Tuning a minibinder against a hemerythrin-like protein

The target is a hemerythrin-like domain-containing protein from Planctomycetota, possibly one domain of a longer chain. The site is a long, mostly helical face of mixed hydrophobic and charged residues, with a loop at one end. The binder has 81 residues and lays two helices along it.

Target: MTQSTLPASPAASRVAQEPAMERTNYASLCLMEHQIMQHVKDALRITLGWDVRSVGLARKVSSVQFTMQSLRRHLERVMNLEEEDGYMRSVRELKPNLYDRVANLRLEHQEFRRTLESLLPALEKVNPSDEDRFDEVCAELNAFLARIDRHDKQETELLQTAFYDDIGGEG

Starting binder: MSEKERTKKYLEKFIKELEEFVEVIKRNMERWEREFAEEIKNVKDEEERKKERENFAEFIKYLKKEASFYKKAIENFEKAL

In silico complex, binder last:
């Protein structure tokens, strides 16, 4: 079931319920990274939605370029954290029946990395006077944001399933 | 290197990167505020000028929230070291 509330915090909270020094540090780091990502996504959406005509276009391009660099940095950190020391390691070890879903989410991380490798150079090359090209790149950025949101939703659903199965234990 | 040592090294690097990023946000906001103040003088239609000011204010508001959040995160992780 899709929820309107952003789901990133519940995943971090559930990991934090297992009291070990490293798990407490991981949960705090994961929570912070996801909260940063939400703020960066909001900032990018605001800049992409900035309604300008010829006046202010160069500043909009610069703002989108800056915010996208922020997005790349934090997205890569979140993905690395989840893959190396986060839920992708924990769920794989503890819930073999969810291995394929984790593998699919990991494949989406690879897709995001490829998308960043394509979109960032395209955005850097944008000539502010070429409004049609900038609009095309902005559309791709909006589509990328939507894919990240869908990914985060699927991540939350996975972790809810993992905790429900752990509690319910239906044979 | 132990898992605890790897985690601490990661946190120290992460904190430093966040501190640098907060400075980048601050410098860009200052530059954009100056550029906007100059550019808005060239927008003669009053309704268009008001809309541009609102759009810019929303962007700056979110950047300020991002910077504030990073500062709080830095403080929390420094306590954990």
């Amino acid at each position: 079931m899709t929820q309107s509330t952003l789901p990133a915090s519940p995943a971090a909270s559930r990991v934090a319920q297992e009291p070990a020094m490293e798990r407490t540090n991981y949960a705090s780091l994961c929570l912070m990274e996801h909260q940063i990502m939400q703020h960066v996504k909001d900032a990018l959406r605001i800049t992409l939605g900035w309604d300008v005509r010829s006046v202010g276009l160069a500043r909009k391009v610069s703002s989108v370029q800056f915010t996208m660099q922020s997005l790349r940095r934090h997205l890569e950190r979140v993905m690395n954290l989840e893959e190396e020391d986060g839920y992708m390691r924990s769920v794989r070890e503890l819930k073999p029946n969810l291995y394929d879903r984790v593998a699919n989410l990991r494949l989406e991380h690879q897709e995001f990395r490829r998308t960043l490798e394509s979109l960032l150079p395209a955005l850097e090359k944008v000539n502010p006077s070429d409004e049609d090209r900038f609009d095309e790149v902005c559309a791709e950025l909006n589509a990328f944001l939507a894919r990240i949101d869908r990914h985060d939703k699927q991540e939350t659903e996975l972790l809810q399933t993992a905790f429900y199965d752990d509690i319910g234990g239906e044979g | 290197m132990s898992e605890k040592e790897r985690t601490k090294k990661y946190l120290e690097k992460f904190i430093k990167e966040l501190e640098e990023f907060v400075e980048v946000i601050k410098r860009n906001m200052e530059r954009w505020e100056r550029e906007f103040a100059e550019e808005i003088k060239n927008v003669k239609d009053e309704e268009e000028r008001k809309k541009e000011r609102e759009n810019f204010a929303e962007f700056i508001k979110y950047l300020k929230k991002e910077a504030s959040f990073y500062k709080k995160a830095i403080e929390n992780f420094e306590k954990a070291l």

All structures and binding changes here come from computer prediction rather than measurement. Each mutant is compared with the baseline, the best design so far, and all substitutions are in the binder.

1. Q: On the first helix, F21 packs against target F66 and S70, while E39 touches target V55 and pairs with R59. Would the F21D, E39D mutant be preferred over the starting design? A: Yes, it is predicted to bind better and becomes the baseline. D21 forms a salt bridge with target R73, and D39 keeps the old contacts. The new charge pair is a plausible cause, though neither substitution is tested alone.

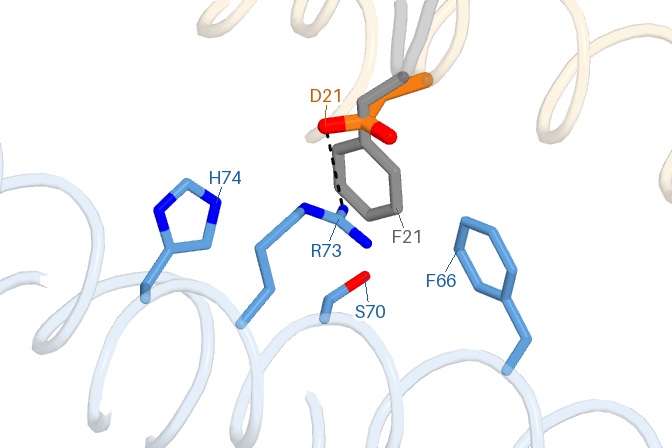
F21D near target F66, S70, R73 and H74, with the old side chain gray, the new one orange and target residues blue. Dashes in these pictures mark polar contacts in a single prediction; some don't hold up in repeat predictions, and the text doesn't count them.

2. Q: E17 pairs with target R77, and F59, on the second helix, rests on target W50 and S63. Can you say whether E17R with F59L raises predicted binding? A: It doesn't; it lowers it sharply. The mutant cannot be placed with confidence, so its contacts are unknown. Repulsion between arginines and loss of the aromatic ring could both contribute.

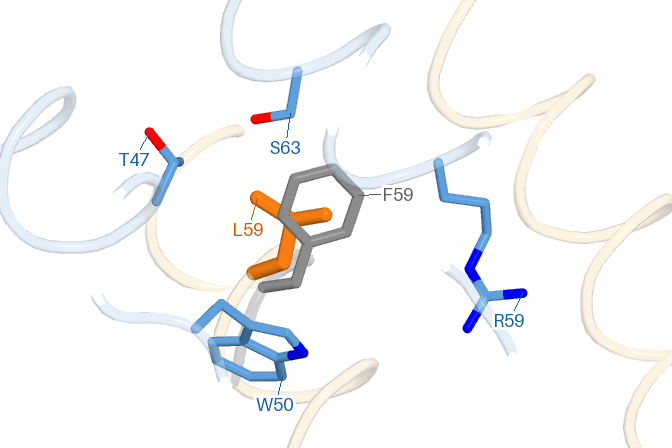
F59L by target T47, W50, R59 and S63, with the mutant overlaid on the earlier pose.

3. Q: N28, on the first helix, only grazes target F66. Does N28F bind more tightly or more loosely than the baseline? A: More tightly, by prediction, and it is kept. F28 packs against target F66, which probably suits another aromatic ring better than a small polar amide.

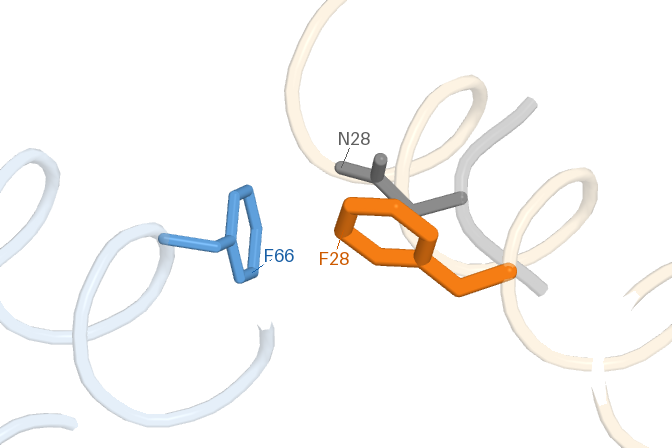
N28F beside target F66.

4. Q: F14, on the first helix, lies against target E33, I36, H74 and R77. N55, on the second, hydrogen-bonds to the backbone of target D51. Would F14L with N55R be preferred? A: No, the baseline is predicted to bind far better. L14 retains only target I36, and R55 merely brushes the loop. Either the lost packing or the lost hydrogen bond could be responsible.

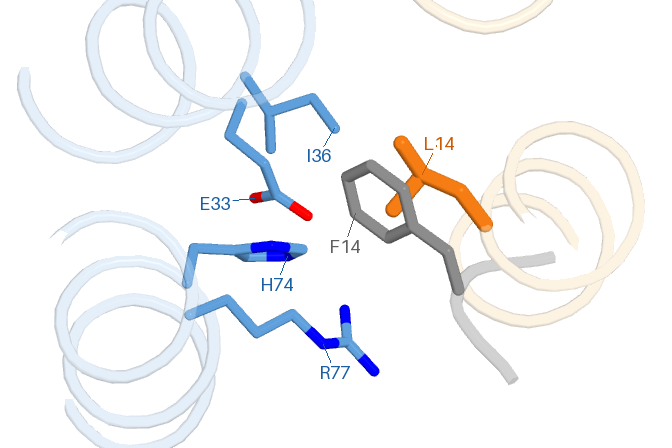
F14L among target E33, I36, H74 and R77.

5. Q: K65, on the second helix, makes slight contact with target H39. Does K65I raise predicted binding? A: It doesn't; it lowers it. I65 finds no lasting partner, and binder Y70 loses its hold on target H39. A short, branched side chain may simply not reach.

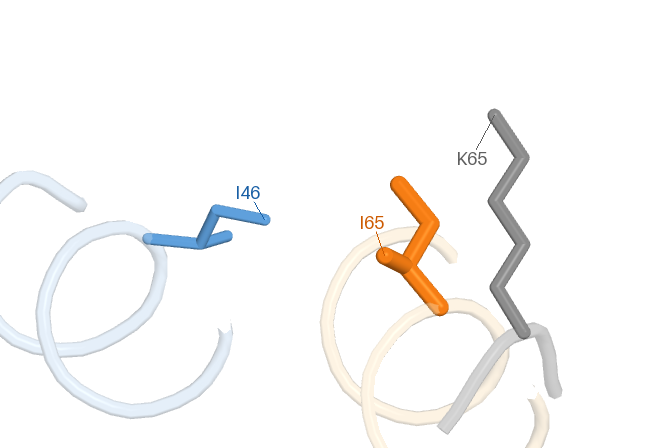
K65I with target I46.

6. Q: The baseline still has K65 at the edge of target H39. Does K65Y bind more tightly or more loosely? A: Much more tightly, in the prediction, and it becomes the baseline. Yet Y65 also just skims H39, and contacts elsewhere both come and go, so they do not explain a gain this large.

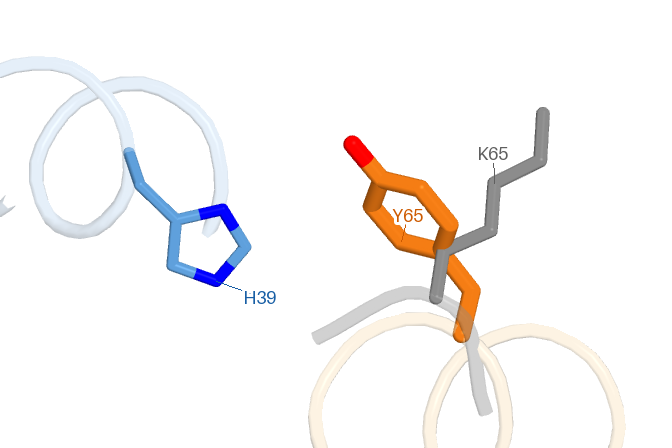
K65Y beside target H39.

7. Q: Y65 skims target H39, and F69, a turn farther along, packs against it. Would Y65K with F69L be preferred? A: No; neither design is predicted to bind better, and the baseline stays. The binder shifts, with K65 on target H39 and L69 on I36 and H39. The leucine may offset the loss of tyrosine, but the two effects cannot be separated.

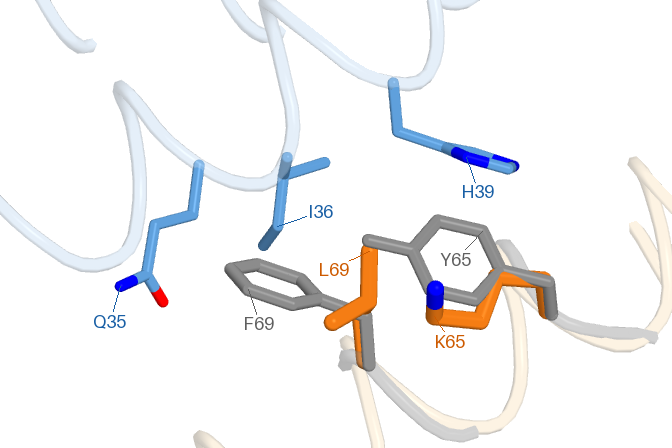
Y65K and F69L near target Q35, I36 and H39, with the old binder overlaid on the new pose.

8. Q: V43, in the binder's loop, brushes target S54 and V55, while E48, on the second helix, pairs with target R53. Does V43I with E48Q raise predicted binding? A: It doesn't; it lowers it. I43 still hardly meets V55, and Q48 has no stable contact. Losing the salt bridge is the likelier cause, though it is not isolated.

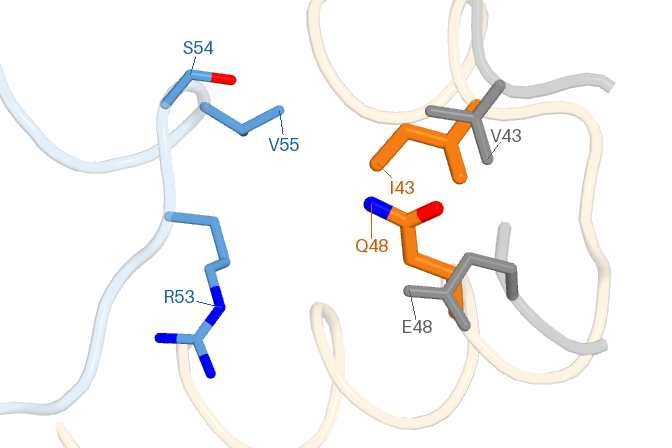
V43I and E48Q by target R53, S54 and V55.

9. Q: On the second helix, F59 rests on target W50 and S63, and F77 on target M32 and I36. Does F59Y with F77M bind more tightly or more loosely? A: More tightly, as modelled, and both substitutions are carried forward. Y59 adds packing on target I46 and T47 and hydrogen-bonds to T47 and S63, while M77 keeps only M32. A hydroxyl suits these polar neighbours, although M77 may share the credit.

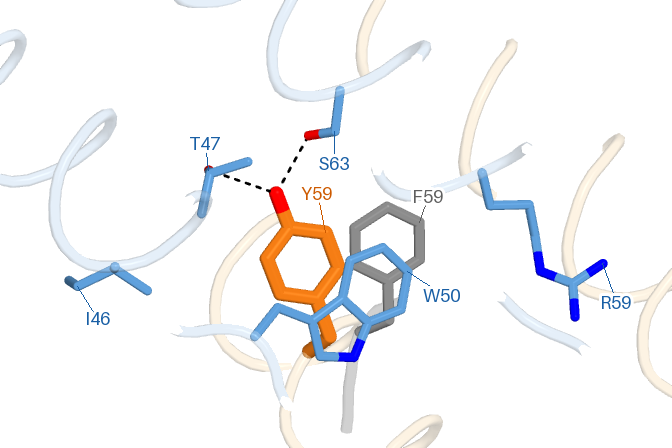
F59Y among target I46, T47, W50, R59 and S63.

10. Q: F28 now packs against target S62 and F66. Would F28T be preferred? A: No, the baseline is predicted to bind far better. T28 still meets F66 but loses S62, and the binder shifts. With both asparagine and threonine trailing phenylalanine, this position appears to need a large hydrophobic surface.

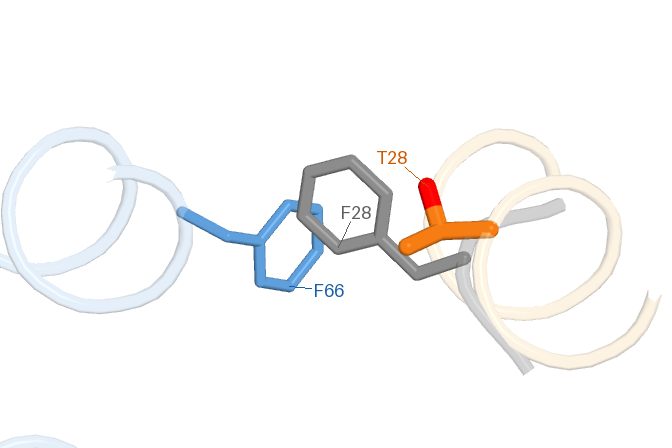
F28T beside target F66, with the old binder overlaid on the new pose.

11. Q: Y10, on the first helix, packs against target L29 and R77 and hydrogen-bonds to E33. Does Y10L raise predicted binding? A: It doesn't; it lowers it greatly. L10 holds only target L29, and binder F14 loses target I36 and H74. Tyrosine seems to serve this mixed patch twice, with a ring for packing and a hydroxyl for the acid.

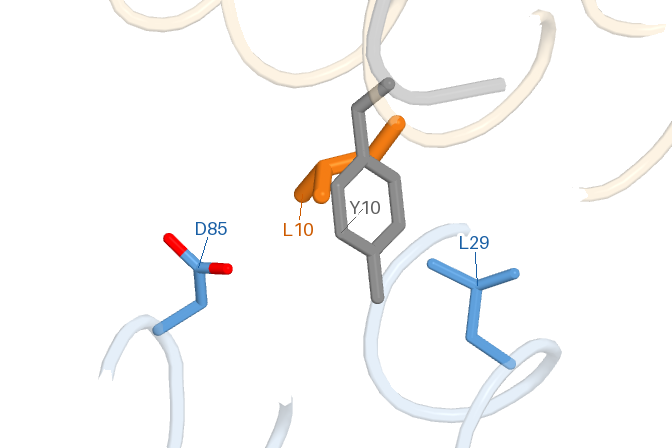
Y10L with target L29 and D85, the old binder overlaid on the new pose.

12. Q: W32, on the first helix, lies on target R59 and S63. E52, on the second, hydrogen-bonds to the backbone of target S54. Does W32R with E52F bind more tightly or more loosely? A: Far more loosely, by prediction. The binder shifts, and F52 packs on target W50 and V55. R32 hydrogen-bonds to S63 but brings positive charge close to target R59. That repulsion may contribute, as may the loss of the tryptophan ring or the backbone bond.

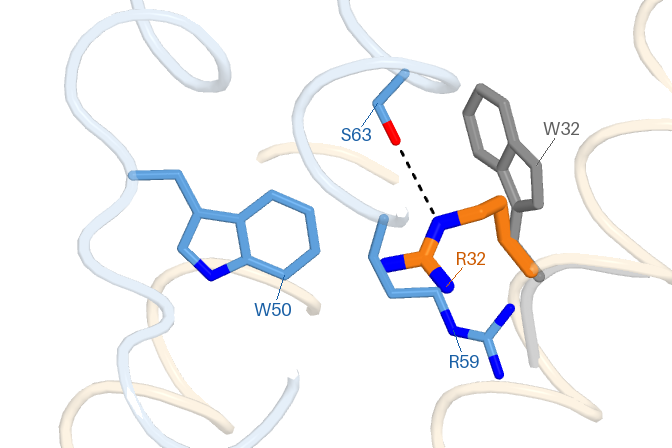
W32R near target W50, R59 and S63, with the old binder overlaid on the new pose.

13. Q: E17 now forms salt bridges with both target R73 and R77. Would E17Q be preferred? A: No, the baseline is predicted to bind better. Q17 manages only a hydrogen bond to R77. Since glutamine has nearly the same shape as glutamate, the negative charge is probably what matters.

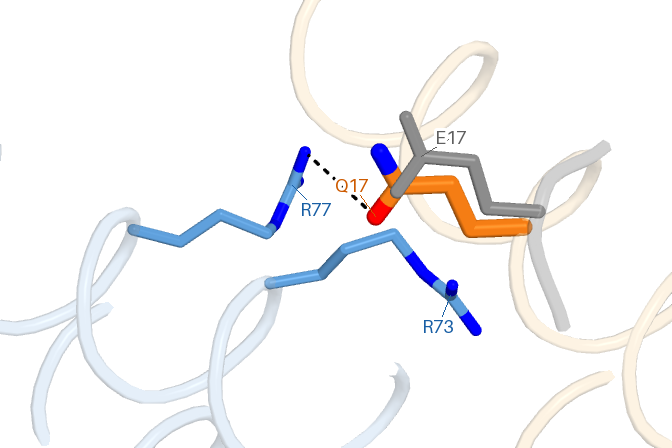
E17Q facing target R73 and R77.

14. Q: Next to E17 and its two salt bridges, L18 lightly touches target I36 and H74. Does E17Q with L18M raise predicted binding? A: It doesn't; it lowers it steeply. Q17 hydrogen-bonds to and packs on target R77, and M18 packs on I36. The drop exceeds that of E17Q alone, suggesting that methionine adds a cost here, which its own contact does not explain.

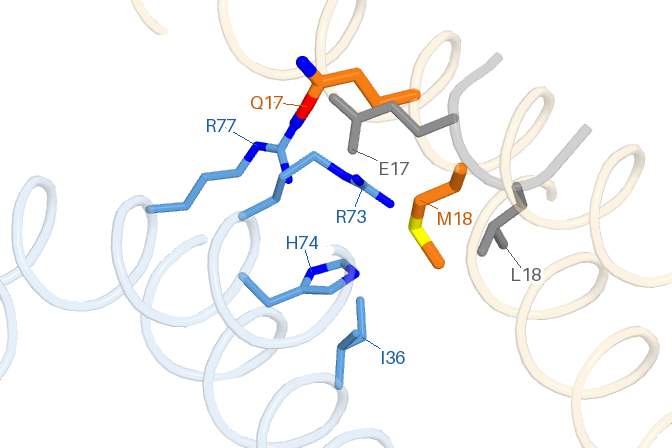
E17Q and L18M near target I36, R73, H74 and R77.

15. Q: T7, early in the first helix, grazes target L29. Y59 packs on target I46, T47, W50 and S63, hydrogen-bonding to T47 and S63. Does T7M with Y59F bind more tightly or more loosely? A: Much more loosely, as computed. M7 reaches target T24 and Y26, while F59 loses I46 and both hydrogen bonds. This fits a useful hydroxyl at binder position 59, but M7 could also do harm.

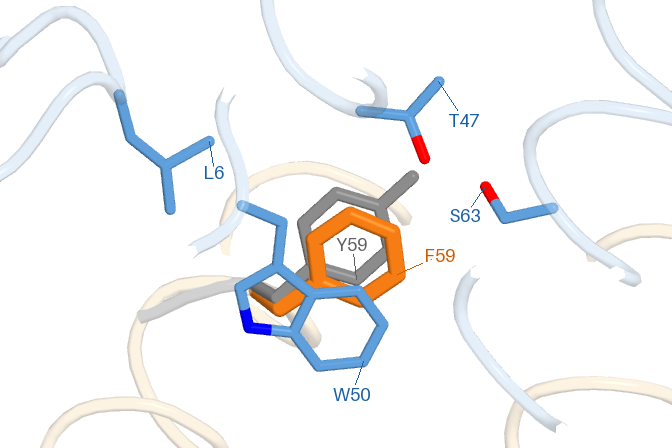
Y59F with target L6, T47, W50 and S63, the old binder overlaid on the new pose.

16. Q: F14 sits among target M32, E33, I36, H74 and R77. Would F14Y be preferred? A: No; predicted binding is about level, so F14 stays. Y14 keeps the packing and adds hydrogen bonds to target E33 and H74. These may only repay the cost of drawing a hydroxyl out of water.

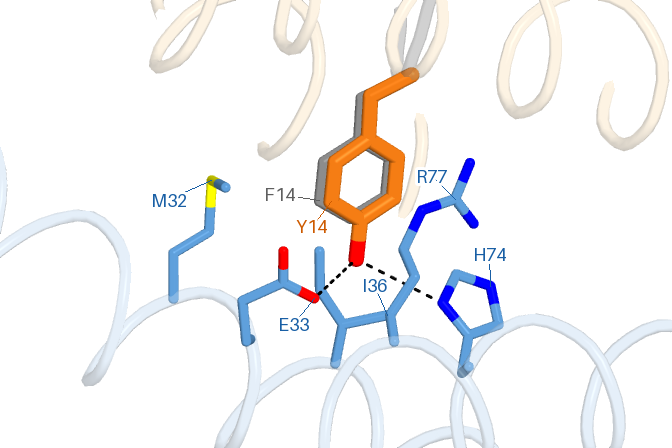
F14Y among target M32, E33, I36, H74 and R77.

The best design overall is mutant 9, carrying F21D, N28F, E39D, F59Y, K65Y and F77M. It is predicted to bind far better than the start, with a confidently modelled interface.

Final binder: MSEKERTKKYLEKFIKELEEDVEVIKRFMERWEREFAEDIKNVKDEEERKKERENFAEYIKYLKYEASFYKKAIENMEKAL

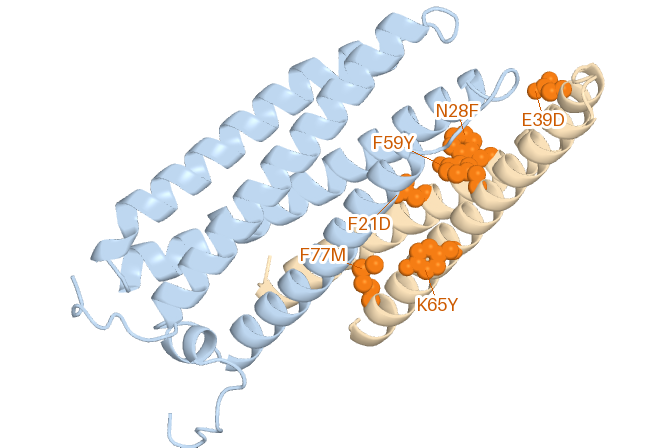
The whole final complex, with the target pale blue, the binder pale orange and side chains that differ from the start as orange spheres.

The predictions favor aromatic side chains along the binder's first helix: tyrosine at 10 for target L29, E33 and R77, phenylalanine or tyrosine at 14 for the patch around target I36 and H74, and phenylalanine at 28 for target F66. They also favor acids facing the target's arginines, most clearly binder E17 for R73 and R77. Support for binder D21, D39 and E48, and for W32 against target R59, comes only from paired substitutions.

On the second helix, the predictions favor tyrosine at 59 for target T47 and S63, again from paired substitutions, and tyrosine at 65 beside target H39 when the binder has F69. They argue against shrinking the rings at 10 and 28, neutralizing E17 or placing isoleucine at 65, and less certainly against setting arginine opposite the target's own arginines.